# Designing a minibinder against a DUF1795 domain-containing protein

The target was a DUF1795 domain-containing protein from Eubacterium.

Target sequence: MQKLLIGNAFDSFLLCEGEVDTSNTFAINGRINQKFYNADELEAIPDEFVYWRDIKHIFFEMIKGHKVPSKMKLVFALSKTKYSDILMKSQMAISESEIGGLYIHVMFEDNSLHIITGTSINTFTMDKTLDKYWDKTISNFLSEHFNCDLL

Starting binder sequence: GPKVYEVKEVLEVYLDDIYLEVYFIDEDGEERVAVVSIENIEEYEDSVIMTDEDGNEYIFTKEVILKQAALLFLLLIS

This is the structural model for those sequences.
């Protein structure tokens, strides 16, 4: 039996938002606060959301306790710095600027776990090529980390 | 001495600071609890092995984990 890596699967993803329902509702807004930074600092920040690896310790503080939360929700996003690789590998005829976002929704409620993907395109289209590619990419990603089909 | 438990079913999962408290049914059908630090969880191709401070090992198949949504969620995002 060969050891695999424990955790850190989502460390390279951004957190858009998180929610935890225990005796209280706790929420994380992952959007960076632009007013915290000057203009030079903002130019050096490529994404509008925080990396999961940098904020996940706060989320785990919100959930620690004797009882499992009744609800947990995390919305992850792919960093915009990865969009060129996605377009190159998929050979799609859209530009990076047309991609509004590539998302993973991880939702737990009532002893049920649901993982779904989401995409946003800044122009109107009925072409679902990006949606299908993203869904397949995340399905493979989850299978590799857990060596089983999670979707 | 330390024992090895084959977990057949996970009943409940609790978080206590950095510890997971996992209530489970062992291979003999008895209810037990594993209290393990998140740092002592090892993932393998077909299983997850948790080790407590006494050296007891608790073996979870991926099938068993997939049936317990809270544990699966925590393992995914940790």
């Amino acid at each position: 039996m060969q050891k695999l890596l424990i955790g850190n699967a989502f460390d390279s993803f951004l957190l858009c938002e998180g929610e935890v329902d225990t005796s209280n509702t706790f929420a994380i807004n992952g959007r960076i606060n632009q007013k915290f930074y000057n203009a030079d600092e903002l130019e050096a920040i490529p994404d509008e959301f925080v990396y999961w690896r940098d904020i996940k310790h706060i989320f785990f503080e919100m959930i620690k306790g004797h009882k499992v939360p009744s609800k947990m929700k995390l919305v992850f996003a792919l960093s915009k710095t990865k969009y060129s690789d996605i377009l190159m590998k998929s050979q799609m005829a859209i530009s990076e600027s047309e991609i509004g976002g590539l998302y993973i929704h991880v939702m737990f409620e009532d002893n049920s776990l649901h993982i779904i993907t989401g995409t946003s395109i800044n122009t109107f289209t009925m072409d679902k090529t990006l949606d299908k590619y993203w869904d397949k990419t995340i399905s493979n990603f989850l299978s590799e980390h857990f060596n089983c089909d999670l979707l | 001495g330390p024992k090895v438990y084959e977990v057949k079913e996970v009943l409940e999962v609790y978080l206590d600071d950095i510890y997971l408290e996992v209530y489970f049914i062992d291979e003999d059908g008895e209810e037990r609890v594993a209290v393990v630090s998140i740092e002592n969880i090892e993932e393998y191709e077909d299983s997850v092995i948790m080790t407590d401070e006494d050296g007891n090992e608790y073996i979870f198949t991926k099938e068993v984990i997939l049936k317990q949504a809270a544990l699966l969620f925590l393992l995914l995002i940790s």

Every structure and binding outcome described here came from prediction, and none was measured.

## 1. Asp16Leu + Glu43Ile

The starting binder served as the first template. Its Asp16 lay against target His66 and formed a backbone hydrogen bond with target Gly65, while its Glu43 paired with the backbone of target Leu4 and touched target Ile6.

Replacing both acids with hydrophobic residues was predicted to leave binding about the same, and the template was kept. Leu16 still touched target His66 and Ile43 reached target Phe146, but both backbone bonds were lost. New contacts may have offset that loss.

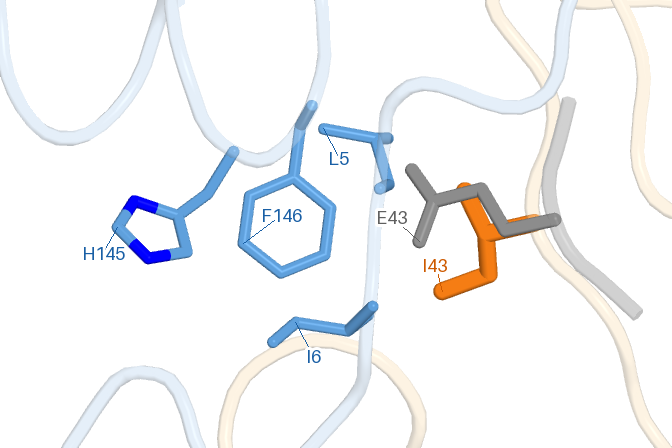
Glu43Ile near target Ile6, His145 and Phe146, with the old side chain in gray, the new one in orange and target residues in blue. Here and below, any dashes link polar atoms that lie close in one sampled model; the text counts only contacts that most of the models share.

## 2. Glu43Met + Gln68Met

Binder Glu43 sat in a strand beside target Leu4 and Ile6, whereas binder Gln68, in a loop, had no lasting contact with the target.

This candidate was expected to be a weaker binder and was set aside. It could not be placed reliably on the target, so no contacts explained the result, and neither methionine could be singled out.

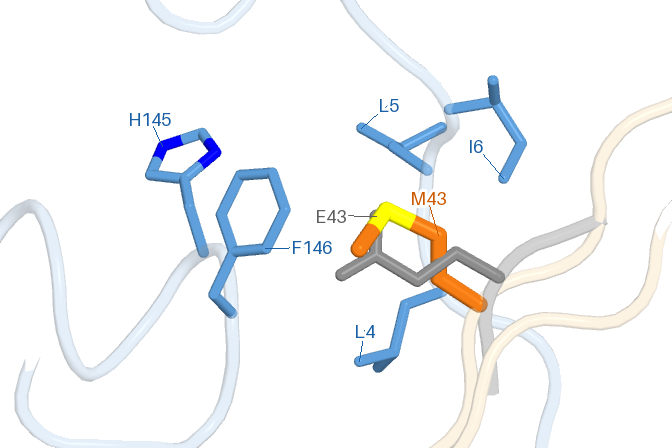
Glu43Met, overlaid on the template's pose, beside target Leu4, Ile6 and Phe146.

## 3. Leu76His

Leu76, in the binder's second helix, rested against target Phe146 and Leu150.

Histidine was predicted to weaken binding greatly, and leucine stayed. No dependable bound arrangement emerged. A likely reason was that this hydrophobic patch offered a polar imidazole ring little in exchange for the water it would have to shed.

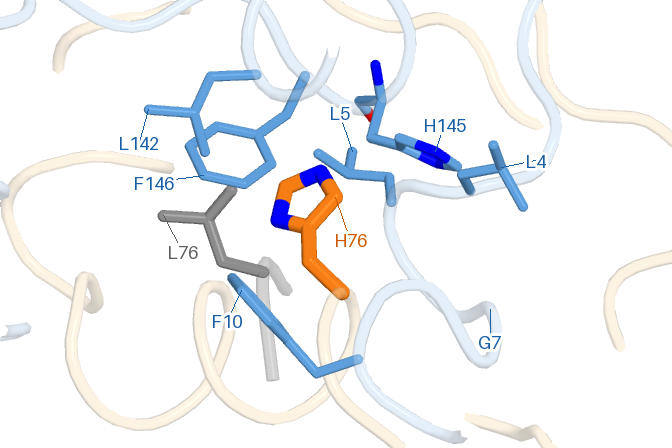
Leu76His among target Phe10, Leu142, His145 and Phe146.

## 4. Asp16Asn

This substitution removed the charge from binder Asp16, the strand residue that met target Gly65 and His66, while preserving its size.

Predicted affinity was essentially unchanged, so the template stood. Asn16 made no persistent contact with the target, suggesting that the aspartate's contacts had contributed little.

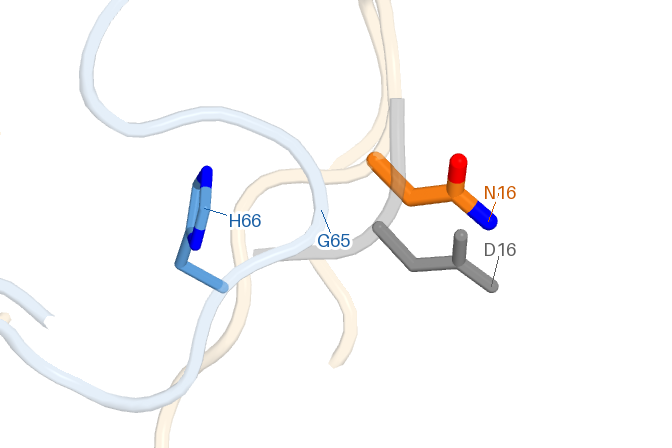
Asp16Asn beside target Gly65 and His66.

## 5. Ser78Gln

The binder's C-terminal Ser78 only grazed target Gly7, Asn8, Ala9, Lys56 and Phe60.

Glutamine was computed to be neutral and was not adopted. Gln78 formed a backbone hydrogen bond with target Asn8, but such a bond needs no particular side chain, so the longer amide probably added little of its own.

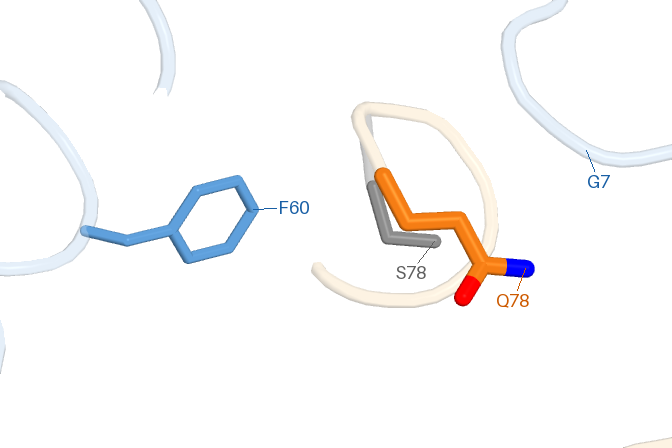
Ser78Gln near target Gly7 and Phe60.

## 6. Asp16Glu + Val64Ile

Each substitution added one carbon. Binder Asp16 contacted target Gly65 and His66, while Val64, in the binder's first helix, had no regular partner on the target.

The pair was expected to reduce affinity and was dropped. Glu16 hydrogen-bonded to target His66 but lost the backbone bond to target Gly65. Ile64 stayed off the interface, and nearby binder Leu66 lost contact with target Cys148. Because the same backbone bond had disappeared without penalty in candidates 1 and 4, its loss alone was an unlikely explanation.

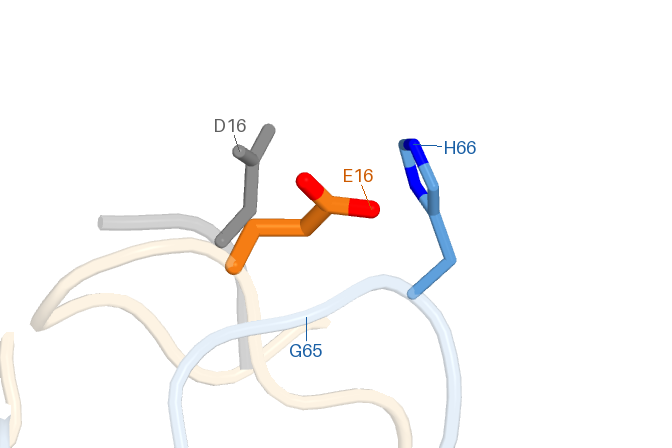
Asp16Glu next to target Gly65 and His66.

## 7. Ile38Phe

Ile38 occupied a binder loop and made no sustained contact with the target.

Phenylalanine was predicted to strengthen binding, and this candidate became the template. The new ring brushed target Phe60, which binder Leu15 now also touched, while binder Asp16 no longer lay against target His66. The direct contact was light, so the benefit may have come from completing a small hydrophobic cluster around the target's ring.

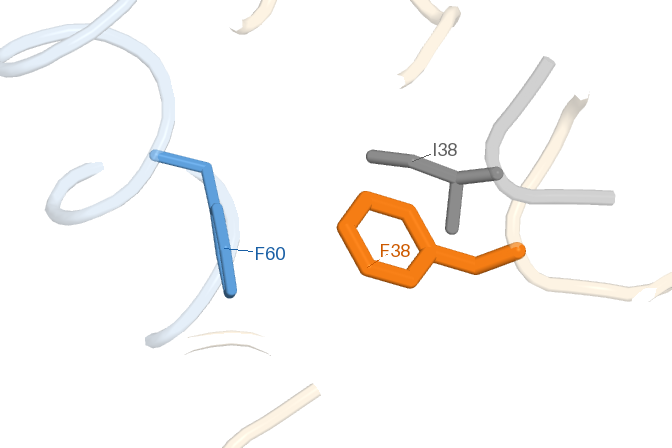
Ile38Phe beside target Phe60.

## 8. Glu42Asp

Binder Glu42, a strand residue, lay along target Lys3 and formed a salt bridge with it.

Shortening the acid made no appreciable difference to predicted binding, and Glu42 was retained. Asp42 preserved both interactions, while a few contacts were exchanged elsewhere. The flexible lysine could probably meet a carboxylate at either length.

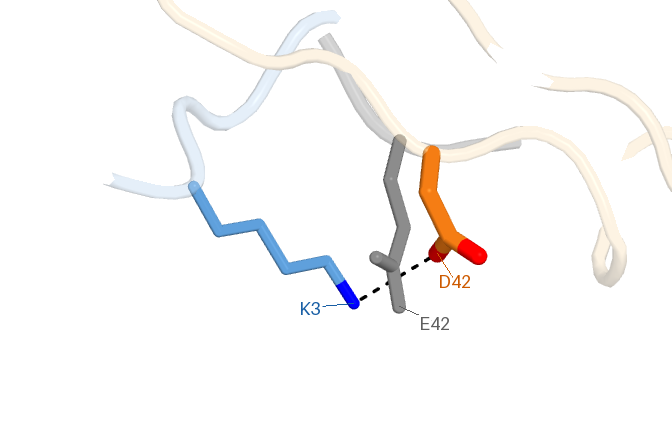
Glu42Asp with target Lys3.

## 9. Ala70Leu + Leu74Tyr

These positions lay one turn apart on the binder's second helix. Ala70 touched target Val68 and Phe108, and Leu74 only just reached target Phe60 and Ile63.

Together the substitutions were expected to enhance affinity, and both entered the template. Leu70 kept the alanine's partners, while Tyr74 settled against target Ile63 and Met72. Binder Tyr14 also reached target Val68, and binder Leu72 and Leu75 met target Phe146. The larger side chains plausibly filled spare room along the hydrophobic surface, although their separate contributions were unresolved.

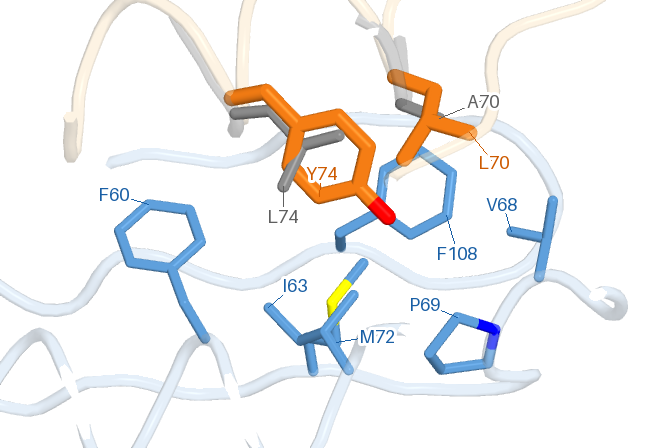
Ala70Leu + Leu74Tyr among target Ile63, Val68, Met72 and Phe108.

## 10. Tyr44Leu + Leu70Ile

Tyr44, in a binder loop, covered target Met1 and Lys3, and binder Leu70 sat against target Val68 and Phe108.

The combination was computed to be strongly unfavorable and was discarded. With no reliable model of the complex, the cause remained uncertain. Removing the broad aromatic ring could have mattered, as could putting a beta-branched residue, which is bulky close to the backbone, into the helix.

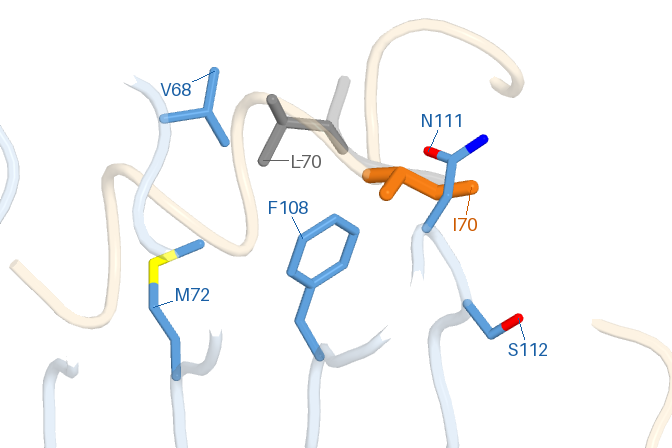
Leu70Ile, superimposed on the template's pose, near target Val68, Met72 and Phe108.

## 11. Leu70Asn

Here binder Leu70, the partner of target Val68 and Phe108, was exchanged for a polar residue of similar size.

A much weaker binder was predicted, and the template kept its leucine. Asn70 still touched both target residues, but binder Tyr14 lost target Val68, and binder Leu15 lost target Phe60 and Lys64. An amide pressed against nonpolar groups probably paid a desolvation cost, which would explain why keeping the same neighbors was not enough.

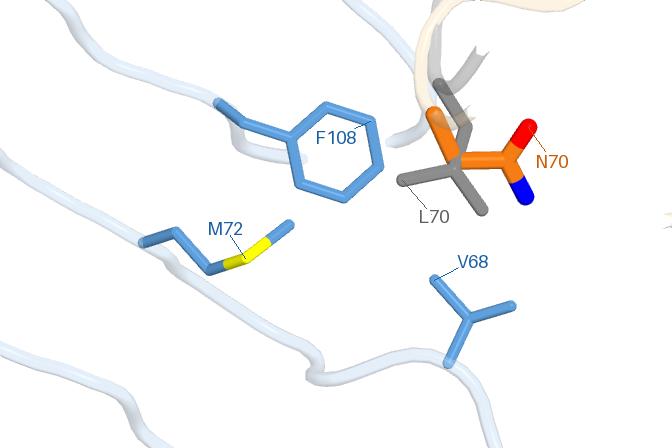
Leu70Asn facing target Val68, Met72 and Phe108.

## 12. Ile41Leu

Binder Ile41 projected from a strand onto target Ile6.

Its isomer leucine was expected to reduce affinity sharply and was rejected. The binder shifted on the target, and Leu41 scarcely reached target Ile6. Binder Tyr44, Leu75 and Ser78 also lost contacts with target Lys3, Phe146 and Asn8, respectively. Beta branching suits strands, and isoleucine's shape may have helped to position the wider interface.

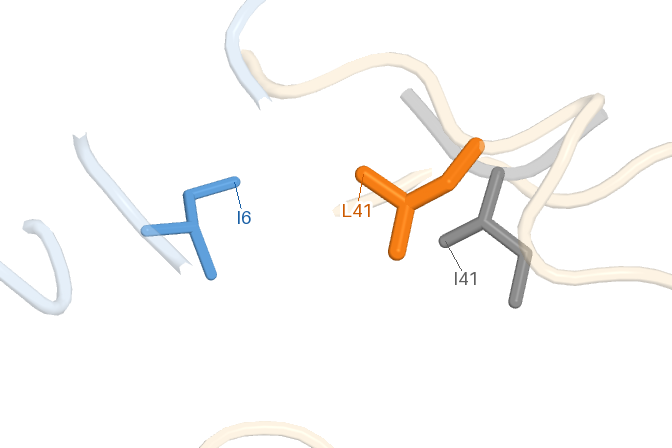
Ile41Leu beside target Ile6, with the template overlaid on the candidate's pose.

## 13. Leu76Met

In the current template, binder Leu76 leaned on target Phe146.

Methionine left predicted affinity about level and was not carried forward. It contacted target Phe10 and Ile115 as well as Phe146, while binder Leu72 and Leu75 lost their contacts with that last residue. Set beside the histidine result, this suggested that the site needed nonpolar character more than one exact shape.

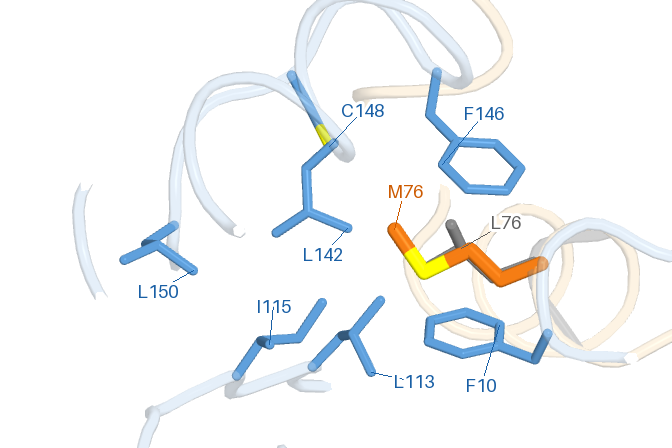
Leu76Met among target Phe10, Ile115, Phe146 and Leu150.

## 14. Glu43Asn

Binder Glu43 formed a backbone hydrogen bond with target Leu4 and lay against both that residue and target Ile6.

Asparagine was computed to be favorable and joined the template. It kept the backbone bond and the contact with target Ile6, touched target Phe146, and hydrogen-bonded to the backbone of target His145. Binder Lys62 also engaged target Phe146 and Cys148, although binder Leu72 and Leu75 lost target Phe146. The short, neutral amide probably helped by bridging two segments of the target: unlike a carboxylate or a hydrophobic side chain, it can donate a hydrogen bond to a backbone carbonyl.

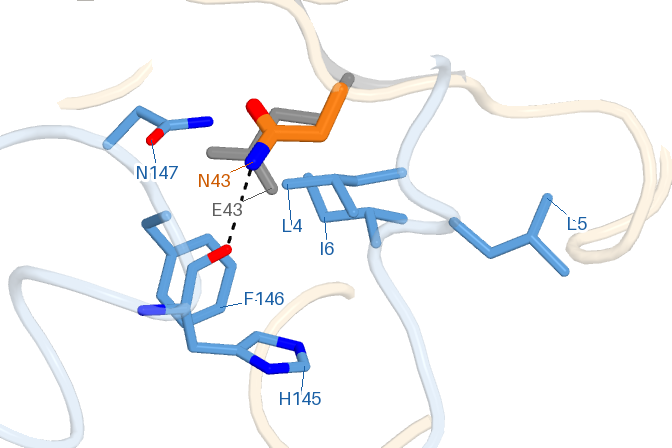
Glu43Asn with target Leu4, Ile6, His145 and Phe146.

## 15. Asn43Glu + Leu70Ala

This candidate restored two starting residues. Binder Asn43 linked target Leu4 and Ile6 with target His145 and Phe146, and binder Leu70 touched target Val68 and Phe108.

The double reversion was predicted to weaken binding, leaving the template in place. Glu43 lacked the hydrogen bond to target His145, and Ala70 reached only target Phe108. The result agreed with candidate 14, but it could not show how much, if anything, the smaller residue at position 70 cost.

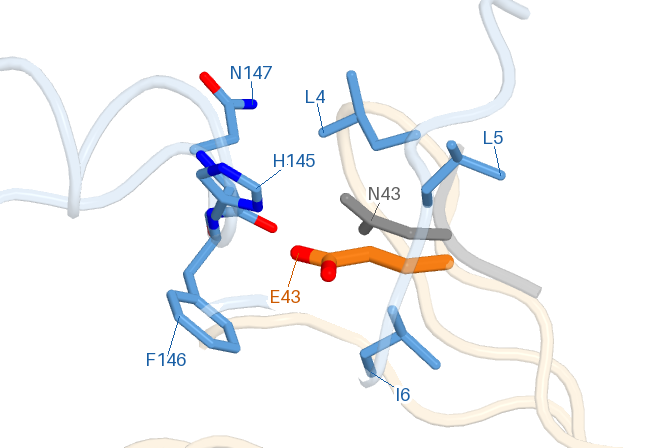
Asn43Glu near target Leu4, Ile6, His145 and Phe146.

## 16. Tyr23Glu + Leu66Lys

Tyr23, in a binder strand, had no stable contact with the target. Leu66, in the binder's first helix, rested on target Leu150.

Introducing the two charges was expected to give a far weaker binder, and neither was kept. The candidate had no well-defined position on the target. Lysine may have spoiled a hydrophobic contact, or glutamate may have disturbed the binder's own fold, but these possibilities could not be separated.

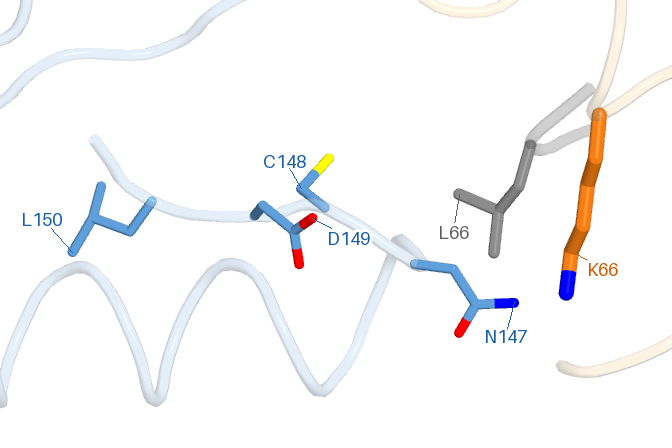
Leu66Lys near target Cys148, Asp149 and Leu150.

## 17. Glu21Leu + Leu70Phe

Binder Glu21 was a strand residue without a consistent target partner, while binder Leu70 adjoined target Val68 and Phe108.

These substitutions were predicted to weaken binding markedly and were not adopted. Leu21 stayed off the interface. Phe70 added a contact with target Met72, but binder Tyr14 lost target Val68, and binder Leu15 lost target Phe60 and Ile63. The bulky ring may have displaced that binder strand, although an effect of Leu21 could not be excluded.

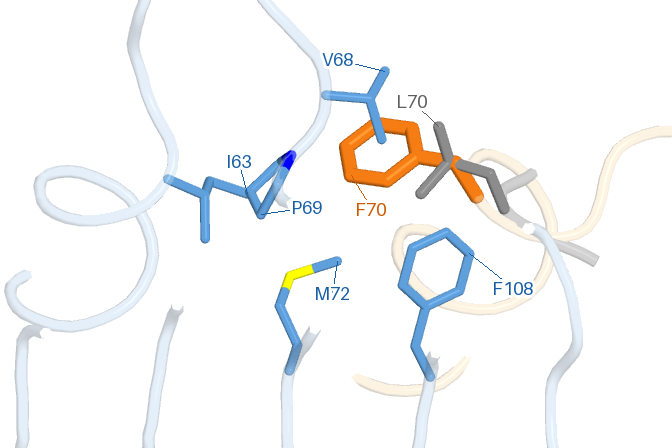
Leu70Phe among target Ile63, Val68, Met72 and Phe108.

## 18. Leu15Ile

Binder Leu15 contacted target Phe60, Ile63 and Lys64, and its backbone was hydrogen-bonded to that of target Gly65.

Isoleucine was expected to bind about equally well, so the template was unchanged. All of these interactions survived. In contrast to binder position 41, this strand site apparently accommodated either branching pattern.

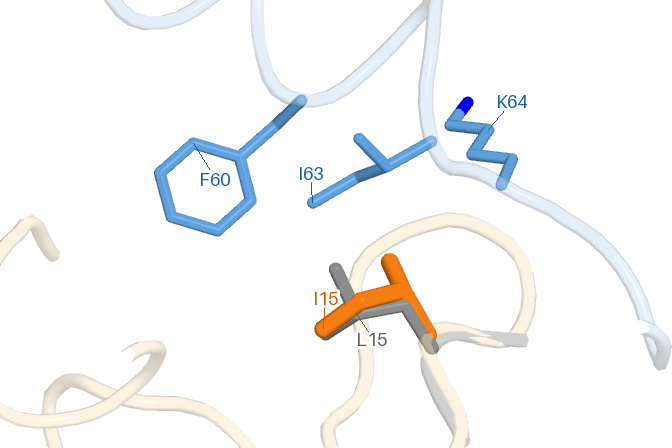
Leu15Ile beside target Phe60, Ile63 and Lys64.

## 19. Leu15Ile + Tyr19Lys

Binder Leu15, which met target Phe60, Ile63, Lys64 and Gly65, was replaced again, now together with binder Tyr19, a strand residue with no lasting target contact.

The computed effect was negligible, and the template was retained. Ile15 kept the leucine's contacts, and Lys19 found no target partner. The salt bridge between binder Asp17 and target Lys64 disappeared, while target Phe146 lost binder Leu76 but gained binder Lys62, Ile65 and Leu72. These changes may have balanced one another.

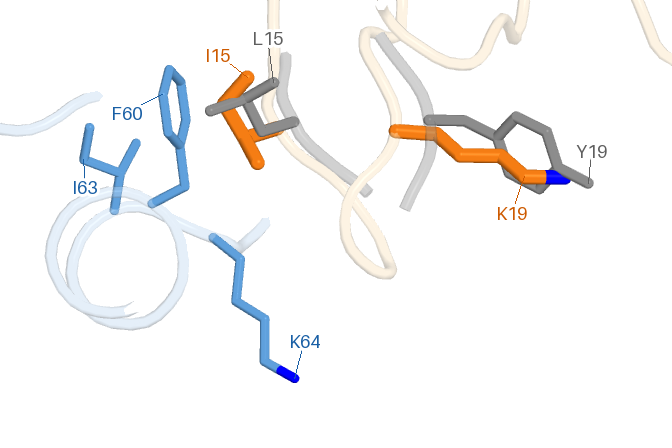
Leu15Ile + Tyr19Lys, with target Phe60, Ile63 and Lys64.

## The final design

The best design was candidate 14, which carried Ile38Phe + Glu43Asn + Ala70Leu + Leu74Tyr. It was predicted to bind far more strongly than the starting design, and its interface was modelled with confidence.

Final binder sequence: GPKVYEVKEVLEVYLDDIYLEVYFIDEDGEERVAVVSFENIENYEDSVIMTDEDGNEYIFTKEVILKQALLLFYLLIS

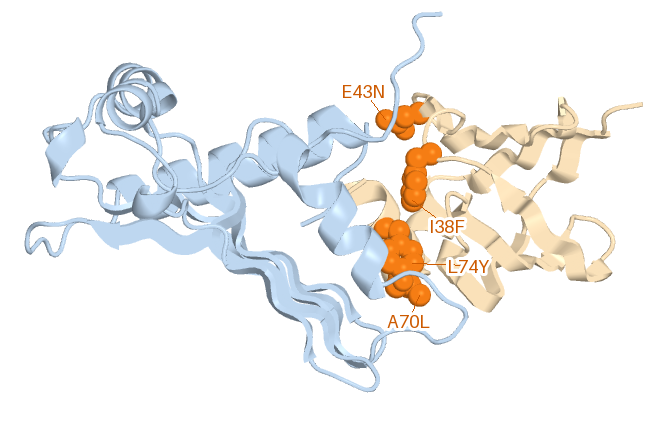
The whole final complex, with the target in pale blue, the binder in pale orange and the side chains that differ from the start as orange spheres.

## What this target wants from a binder

The predictions favored a hydrophobic helix at the center of the interface. Binder Phe73 and Ile77, which were never varied, together contacted target Phe59, Phe60, Met72, Leu74, Val106, Phe108 and Leu113. Around them, the preferred binder residues were leucine at 70 together with tyrosine at 74, covering target Ile63, Val68, Met72 and Phe108, and leucine or methionine at 76, facing target Phe10, Ile115 and Phe146.

Two binder strands extended this core. Along the target's N-terminal segment, the predictions favored isoleucine at binder position 41 against target Ile6, and asparagine at 43 to link the backbones of target Leu4 and His145. Either acid at binder position 42 served target Lys3. On the other strand, leucine or isoleucine at binder position 15 met target Phe60, joined by phenylalanine from loop position 38. Asparagine at binder position 16 and glutamine at 78 made little predicted difference.

The clearest things to avoid were polar residues at binder positions 70 and 76 and leucine at 41, each computed to be strongly unfavorable as a single substitution. Isoleucine or phenylalanine at binder position 70, lysine at 66 and the loss of binder Tyr44 were also suspect, although each was tested only alongside another change. Overall, the predictions favored closely fitted nonpolar side chains on the target's hydrophobic surface, with polar groups placed where a backbone atom or an opposite charge could meet them.